Mutations in a nanobody directed at a TerB family protein

The target was a tellurite resistance TerB family protein from Hyphomicrobiales: MSALQDGLIWTMVLASAADRDLSPAEVDTMRDLVEHLPVFRGFKADRLPTVTEACATALVADGGLDKVTAFIRKTVPKRFGETAYALACDLIASEGQVRDTEIGVLDLLAELFDIDSLTCAALETAARARYAKP

The starting nanobody, numbered sequentially along the chain like the target, was: QVQLQESGGGLVQAGGSLRLSCAVSGSTSGILVMDWYRQAPGKQRELVASLILGRFTNYADSVKGRFTITRDNAKNTVYLQMNSLKPEDTAVYYCHAYQILYRSGRPSQNYWGQGTQVTVSS

Structure prediction before any mutation:
């Protein structure tokens, strides 16, 4: 079991700004990423519902955002900060519309992992390009 | 720049209700948290309620179950519904916004309204 993998999943849940239930599109995107990206090698995909529910439950509790960001900081080392940011961008881009709260999450992650503005712009642009719809 | 303007304060009997409003204007992108704080005479300003990411709420123990923070996105206004008011709720109530601008290479910003007086008589 990898704490890094759980932390990256929590990052994706946070980026969706969903309450306790993720949209079907967000679930599909998350499953694709977990099944195909090297950072998730060894992650058992049947754990995904449990890990996402744990994050959603934590978010709605008192002090939930603080608890979720603390978990991400503890479990995701700085060298994977750009990976976390890129995954957040993928979730946001997969929905097609960017909300103000999602922009706030990207700023929060950039600050959490000290990611410079050029890198943030590059990762955001790449995600939009990859998830562009015909 | 973000501008915050509170309204809705006043005098109310114990057990009564008030709804405070905070109108938000200006460059609002990147606002992560909207809060209500209060400051009673001779005391430090204290957090009352938070609205995080426009969805998630947090409350001070002293107001939990009595106060509700909400947002009307169409009017860009944040509300604090205060029920079952007690004399100890008497304070100046402040709207606060925390804006993260890290992606733009700018420091995060804190904005405060002017405050609105709430007085609860026994």
């Amino acid at each position: 079991m990898s704490a890094l993998q759980d932390g990256l999943i929590w990052t994706m849940v946070l980026a969706s700004a969903a309450d306790r239930d993720l949209s079907p599109a967000e679930v599909d995107t998350m499953r694709d990423l977990v099944e195909h990206l090297p950072v998730f090698r060894g992650f058992k995909a049947d754990r995904l519902p449990t890990v996402t529910e744990a994050c959603a439950t934590a978010l709605v509790a008192d002090g939930g955002l603080d608890k979720v960001t603390a978990f991400i900081r503890k479990t995701v080392p700085k060298r994977f900060g750009e990976t976390a940011y890129a995954l957040a961008c993928d979730l946001i881009a997969s929905e097609g519309q960017v909300r103000d709260t999602e922009i706030g999450v990207l700023d929060l992650l950039a600050e959490l992992f000290d990611i410079d503005s050029l890198t943030c712009a590059a990762l955001e642009t790449a995600a939009r390009a990859r998830y562009a719809k015909p | 720049q973000v501008q915050l303007q509170e309204s809705g304060g006043g005098l109310v009997q114990a057990g009564g209700s008030l709804r405070l409003s905070c109108a938000v204007s200006g460059s609002t992108s990147g606002i992560l948290v909207m809060d209500w704080y209060r400051q009673a005479p001779g005391k430090q300003r204290e957090l009352v309620a938070s609205l995080i990411l426009g969805r998630f709420t947090n409350y001070a123990d002293s107001v939990k179950g009595r106060f509700t923070i909400t947002r009307d996105n169409a009017k860009n206004t944040v509300y604090l519904q205060m029920n079952s008011l007690k004399p100890e709720d008497t304070a100046v109530y402040y709207c606060h916004a925390y804006q993260i601008l890290y992606r733009s290479g700018r420091p995060s910003q804190n904005y405060w309204g002017q405050g609105t007086q709430v007085t609860v008589s026994s």

All structures and effects described here were predicted, and none was measured.

The first mutant combined L53M, R55D and Y102D. In the binder's CDR2, Leu53 had rested on target Val105, and Arg55 had hydrogen-bonded to the backbone of target Ala17. Tyr102, in CDR3, had lain against target Ala110 and Glu111 and hydrogen-bonded to Asp107 and Asp114. Versus the parent sequence, the mutant was predicted to be a far weaker binder, and it was discarded. No reliable complex emerged. An aspartate at 102 may have been repelled by the acidic surface, although no mutation could be blamed alone.

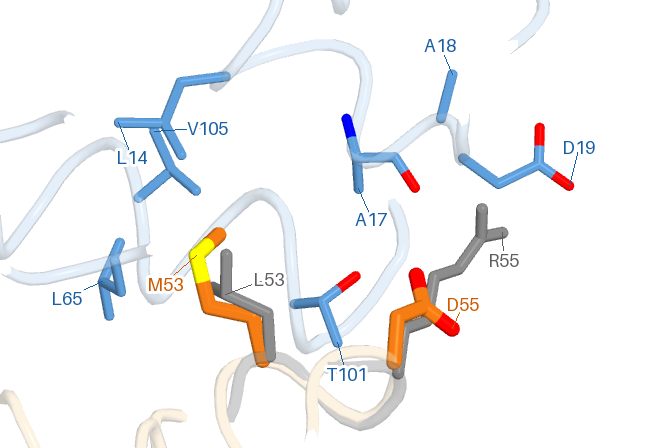
L53M and R55D on the parent's pose near target Ala17 and Val105, with old side chains gray, new ones orange and target residues blue. Only one of the repeated predictions is pictured each time, with dashes for its possible hydrogen bonds; the text goes by what most predictions agree on, which may be fewer bonds.

The next mutant carried I52L, G54E, Y102S and R103Q. In CDR2, Ile52 had touched target Leu65, and Gly54 had grazed target Thr101. Beside Tyr102, Arg103 had formed salt bridges with target Asp107 and Glu124 and a hydrogen bond with Tyr85. Predicted affinity was much lower, and the parent was kept. The binding mode was uncertain, but neutral glutamine could not have preserved those salt bridges.

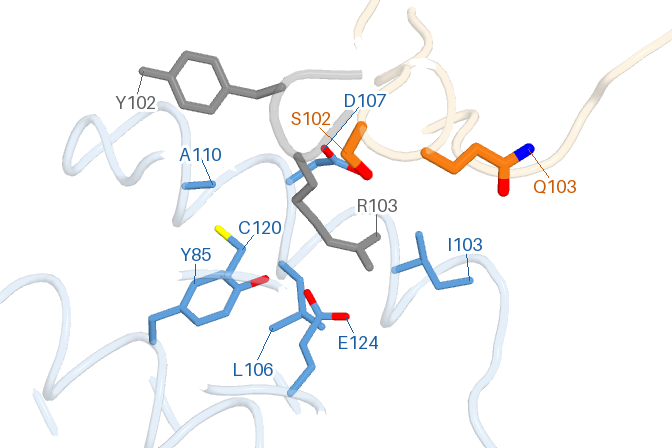
R103Q and Y102S on the parent's pose near target Tyr85, Asp107 and Glu124.

S29T, L32F, N58V and I100D followed. In CDR1, Ser29 had brushed target Ile103, and Leu32 had met target Leu65 and Gly104. Asn58 of CDR2 had hydrogen-bonded to the backbone of target Gly63, while Ile100 of CDR3 had lain on target Asp107 and Leu108. The computed outcome was negative for binding, so the parent stood. Without a dependable pose, charge repulsion between the new aspartate and target Asp107 was only one possible cause.

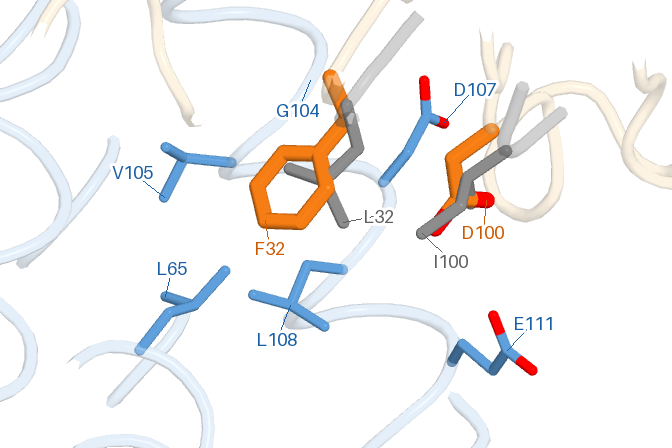
L32F and I100D near target Leu65, Asp107 and Leu108.

Y102I alone replaced the tyrosine that reached from target Asp107 to Asp114. The mutant was predicted to bind about as well as the parent and was not adopted. Isoleucine kept only the contact with target Glu111, while binder Thr28 and Gly30 gained hydrogen bonds to target Asp100. Either these compensated, or the tyrosine's bonds had contributed little.

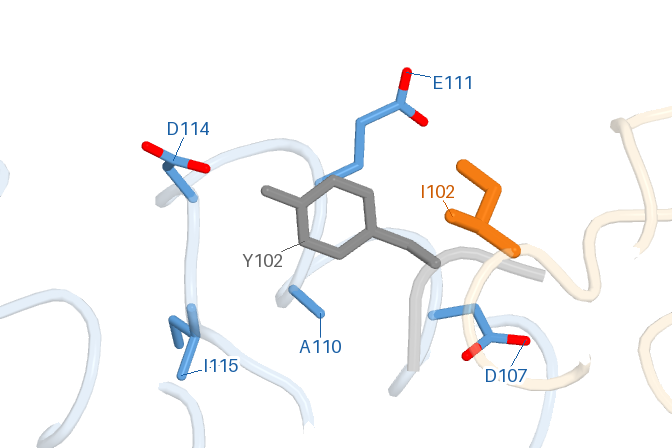
Y102I near target Asp107, Glu111 and Asp114.

I52G, N58D and L101A altered the binder residues that met target Leu65, bonded to Gly63 and skimmed Asp107, respectively. Modelled affinity was lower, and the parent remained. No convincing complex formed. Glycine would have removed hydrophobic contact and aspartate added charge near target Asp62, but their effects could not be separated.

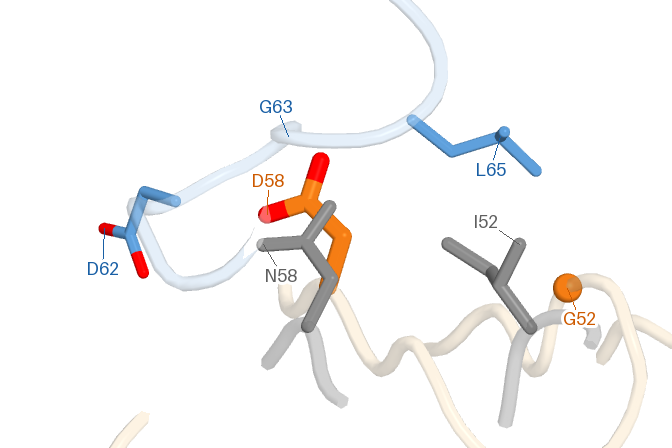
N58D and I52G near target Asp62, Gly63 and Leu65.

L32F, R55H, Y102R and R103N together changed the contacts with target Leu65, Ala17 and the acidic stretch from Asp107 to Glu124. The computed effect on binding was strongly negative, and the mutant was dropped. It could not be placed with confidence. As with R103Q, the loss of the Arg103 salt bridges was a plausible contributor.

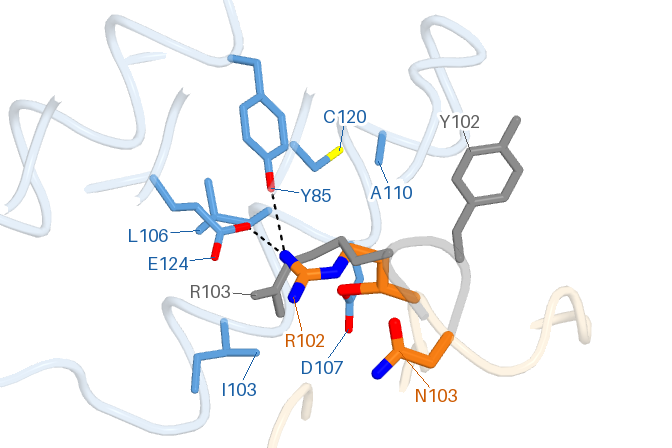
Y102R and R103N near target Tyr85, Asp107 and Glu124.

L32F and Y102S were then joined with F56Y and L101I. Binder Phe56, in CDR2, had rested on target Leu59 and Val60, and Leu101 had lain at the edge of target Asp107. This mutant was predicted to be much the weaker binder, leaving the parent unchanged. No trustworthy pose was available to explain why.

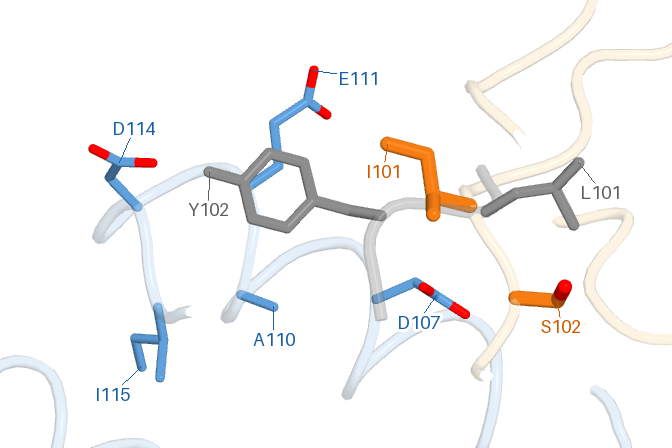
Y102S and L101I on the parent's pose near target Asp107, Glu111 and Asp114.

L32Y put an aromatic ring in place of the leucine touching target Leu65 and Gly104. Predicted affinity was similar, and the leucine was retained. Tyrosine contacted target Leu65 and Leu108, but the nanobody shifted, gaining CDR2 contacts while CDR3 lost some with target Asp107 and Ala110. The ring was apparently accommodated without net benefit.

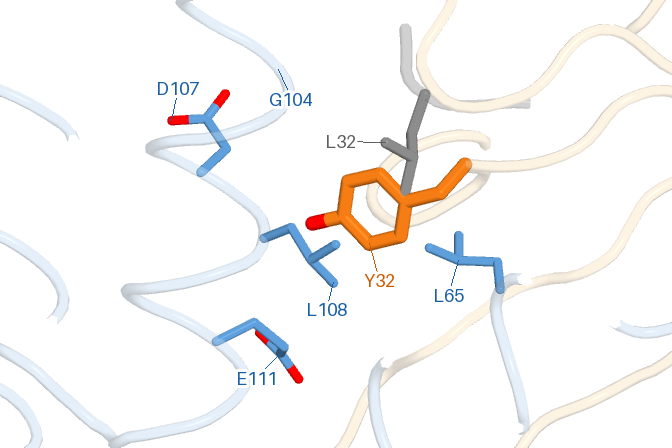
L32Y near target Leu65, Gly104 and Leu108.

Y102R was next made alone, replacing the tyrosine beside target Glu111 and Asp114. The computed outcome was positive for binding, and this mutant became the parent sequence. Arginine formed salt bridges with both acids, hydrogen-bonded to the backbone of target Ala110 and touched Ile115. Binder Tyr98 also gained a hydrogen bond to target Glu111. Charge complementarity probably explained why arginine helped where isoleucine had not, and its earlier showing in combination likely reflected the accompanying mutations.

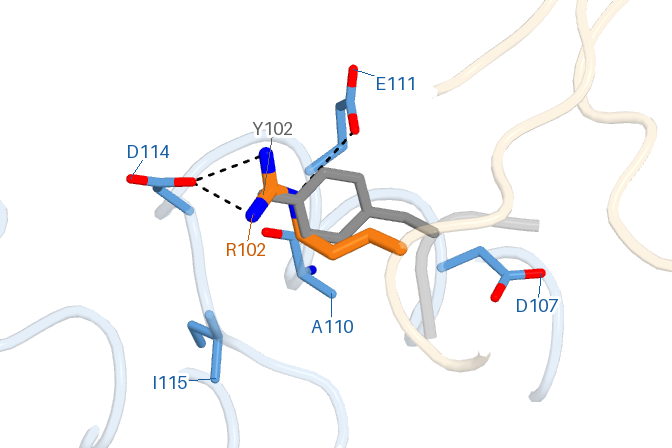
Y102R near target Ala110, Glu111, Asp114 and Ile115.

L53W, F56Y, Y98D and S104H were introduced into this parent. Leu53 had contacted target Leu65, Gly104 and Val105, and Phe56 had covered target Leu59 and Leu65. In CDR3, Tyr98 had bonded to target Glu111, and Ser104 had grazed target Ser117. The mutant was predicted to be a far weaker binder and was set aside. Its pose was unresolved; crowding by tryptophan or repulsion between the aspartate and target Glu111 could have contributed.

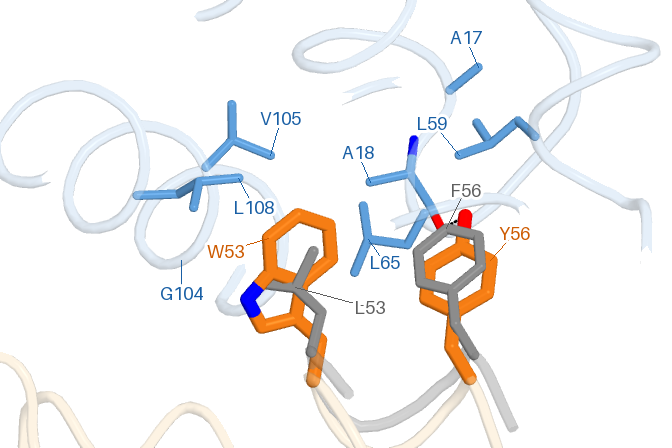
L53W and F56Y near target Leu59, Leu65 and Val105.

L53R alone exchanged the leucine on target Leu65, Gly104 and Val105 for a charged residue. Modelled affinity was much lower, so leucine stayed. No credible complex was obtained, probably because this nonpolar patch poorly accommodated a long, charged side chain. Methionine and tryptophan had also fared badly here, though only in combinations.

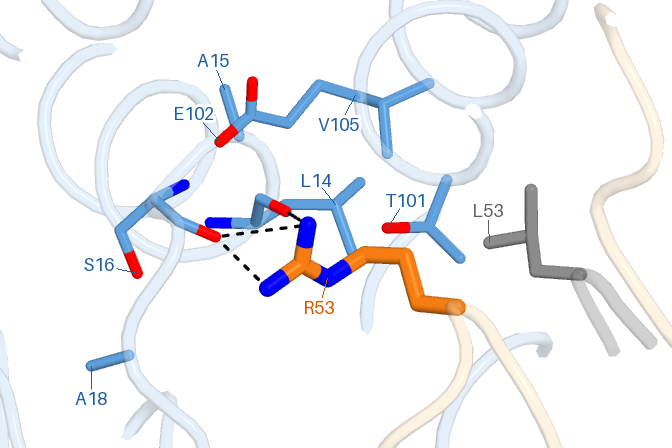
L53R near target Ala18, Thr101 and Val105.

G30K added a side chain in CDR1, where glycine had only skirted target Asp107. The computed outcome was negative for binding, and the mutation was not kept. Lysine did form a salt bridge with target Asp107, but the pose moved, and binder Ile52 and Leu53 lost contact with target Leu65. The rearrangement may have cost more than the ion pair returned.

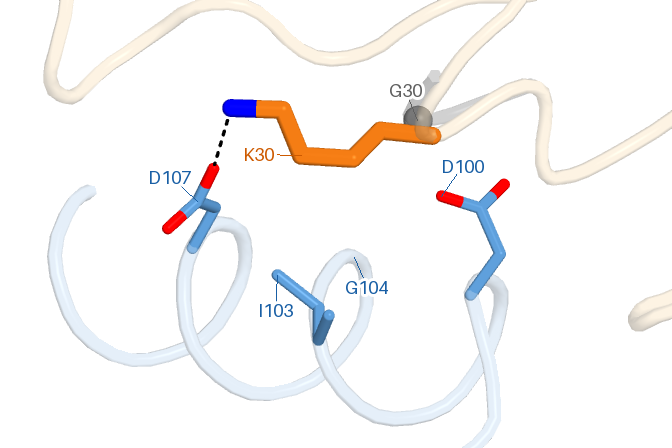
G30K near target Asp100, Ile103 and Asp107, with the parent laid onto the mutant's pose.

S104Q lengthened the CDR3 residue lying at the fringe of target Ser117. Versus the parent, the mutant was predicted to be the stronger binder, and it was carried forward. Glutamine made equally marginal contact, while binder Arg55 gained a hydrogen bond to the backbone of target Ala18. The local contacts did not explain the gain.

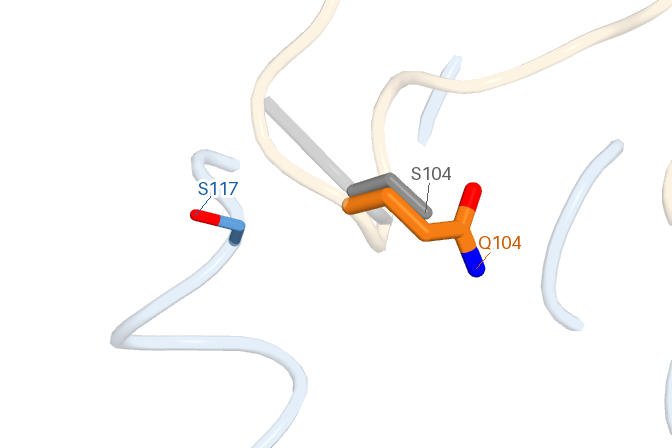
S104Q beside target Ser117.

V33E, I52L and P107K came next. Ile52 had touched target Leu65, whereas Val33 in CDR1 and Pro107 in CDR3 had made no lasting target contact. Predicted affinity was higher, and this mutant became the parent. Leucine kept the contact with Leu65, the other new residues made no persistent contact, and binder Arg102 lost its salt bridge to target Glu111. These contacts offered no clear reason for the improvement.

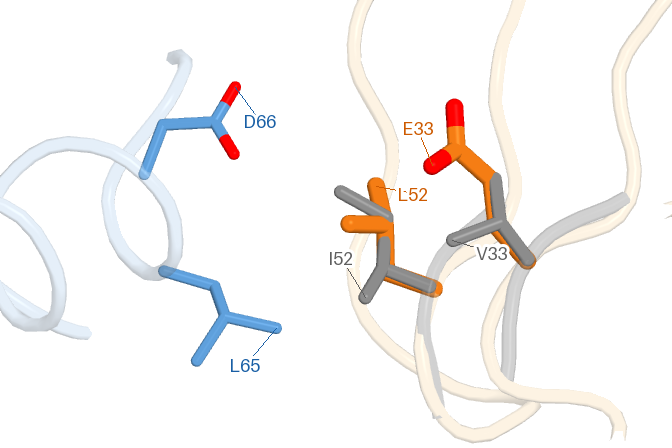
I52L and V33E near target Leu65 and Asp66.

Y98F, I100S, Q109E and N110D all fell in CDR3. Tyr98 had hydrogen-bonded to target Glu111, Ile100 had rested on target Asp107 and Glu111, and Gln109 and Asn110 had lacked stable target contacts. The computed effect on binding was positive, and the mutations were kept. Phenylalanine lay against Glu111, while serine now supplied a hydrogen bond to it; the new acidic residues made no lasting contact. A small hydroxyl group may have suited this acidic surface better than isoleucine, but its effect was not isolated.

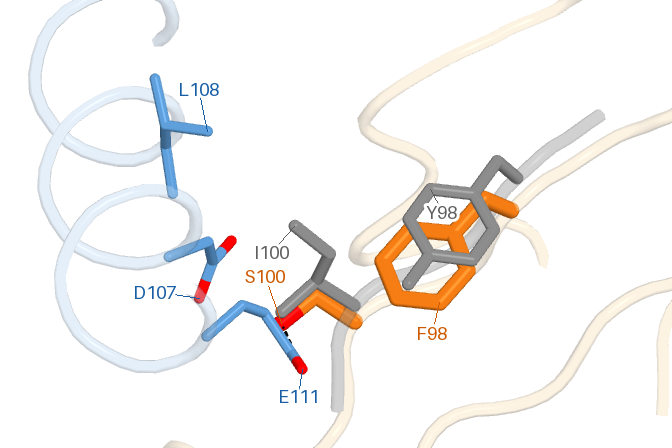
I100S and Y98F near target Asp107, Leu108 and Glu111.

This last mutant was the best design overall and was predicted to bind far better than the starting nanobody. It carried V33E, I52L, Y98F, I100S, Y102R, S104Q, P107K, Q109E and N110D.

Its sequence was: QVQLQESGGGLVQAGGSLRLSCAVSGSTSGILEMDWYRQAPGKQRELVASLLLGRFTNYADSVKGRFTITRDNAKNTVYLQMNSLKPEDTAVYYCHAFQSLRRQGRKSEDYWGQGTQVTVSS

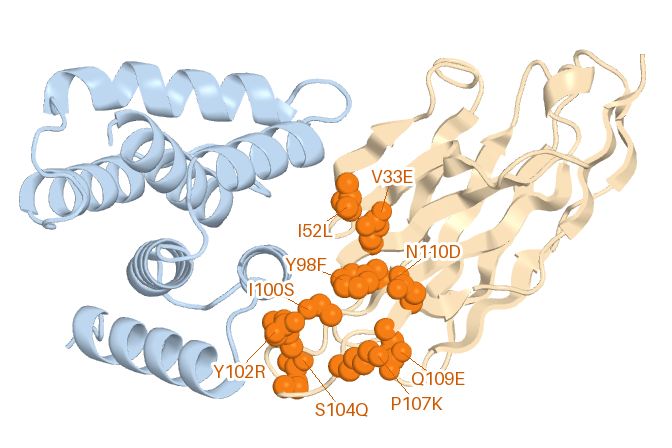
The final complex, with the target pale blue, the binder pale orange and side chains that differ from the start as orange spheres.

The predictions favored a binder that matched both an acidic and a nonpolar surface. On the acidic side, binder Arg102 paired with target Asp114, and binder Arg103 with target Asp107 and Glu124. Binder Ser100 and Ser108 offered hydrogen bonds to target Glu111, with binder Phe98 alongside. On the nonpolar side, leucines at binder positions 32, 52 and 53, together with Phe56, covered target Leu59, Leu65, Gly104 and Leu108. At the rim, binder Arg55 bonded to the backbone of target Ala18 and Asp19, binder Asn58 to target Asp66, and the framework's Lys64 paired with target Asp62.

The predictions most directly disfavored arginine at binder position 53 and lysine at 30, so added positive charge was not welcome everywhere. On the weaker evidence of combined mutations, they also argued against replacing Arg103 or placing aspartate at binder positions 98, 100 or 102, opposite the target's own acids.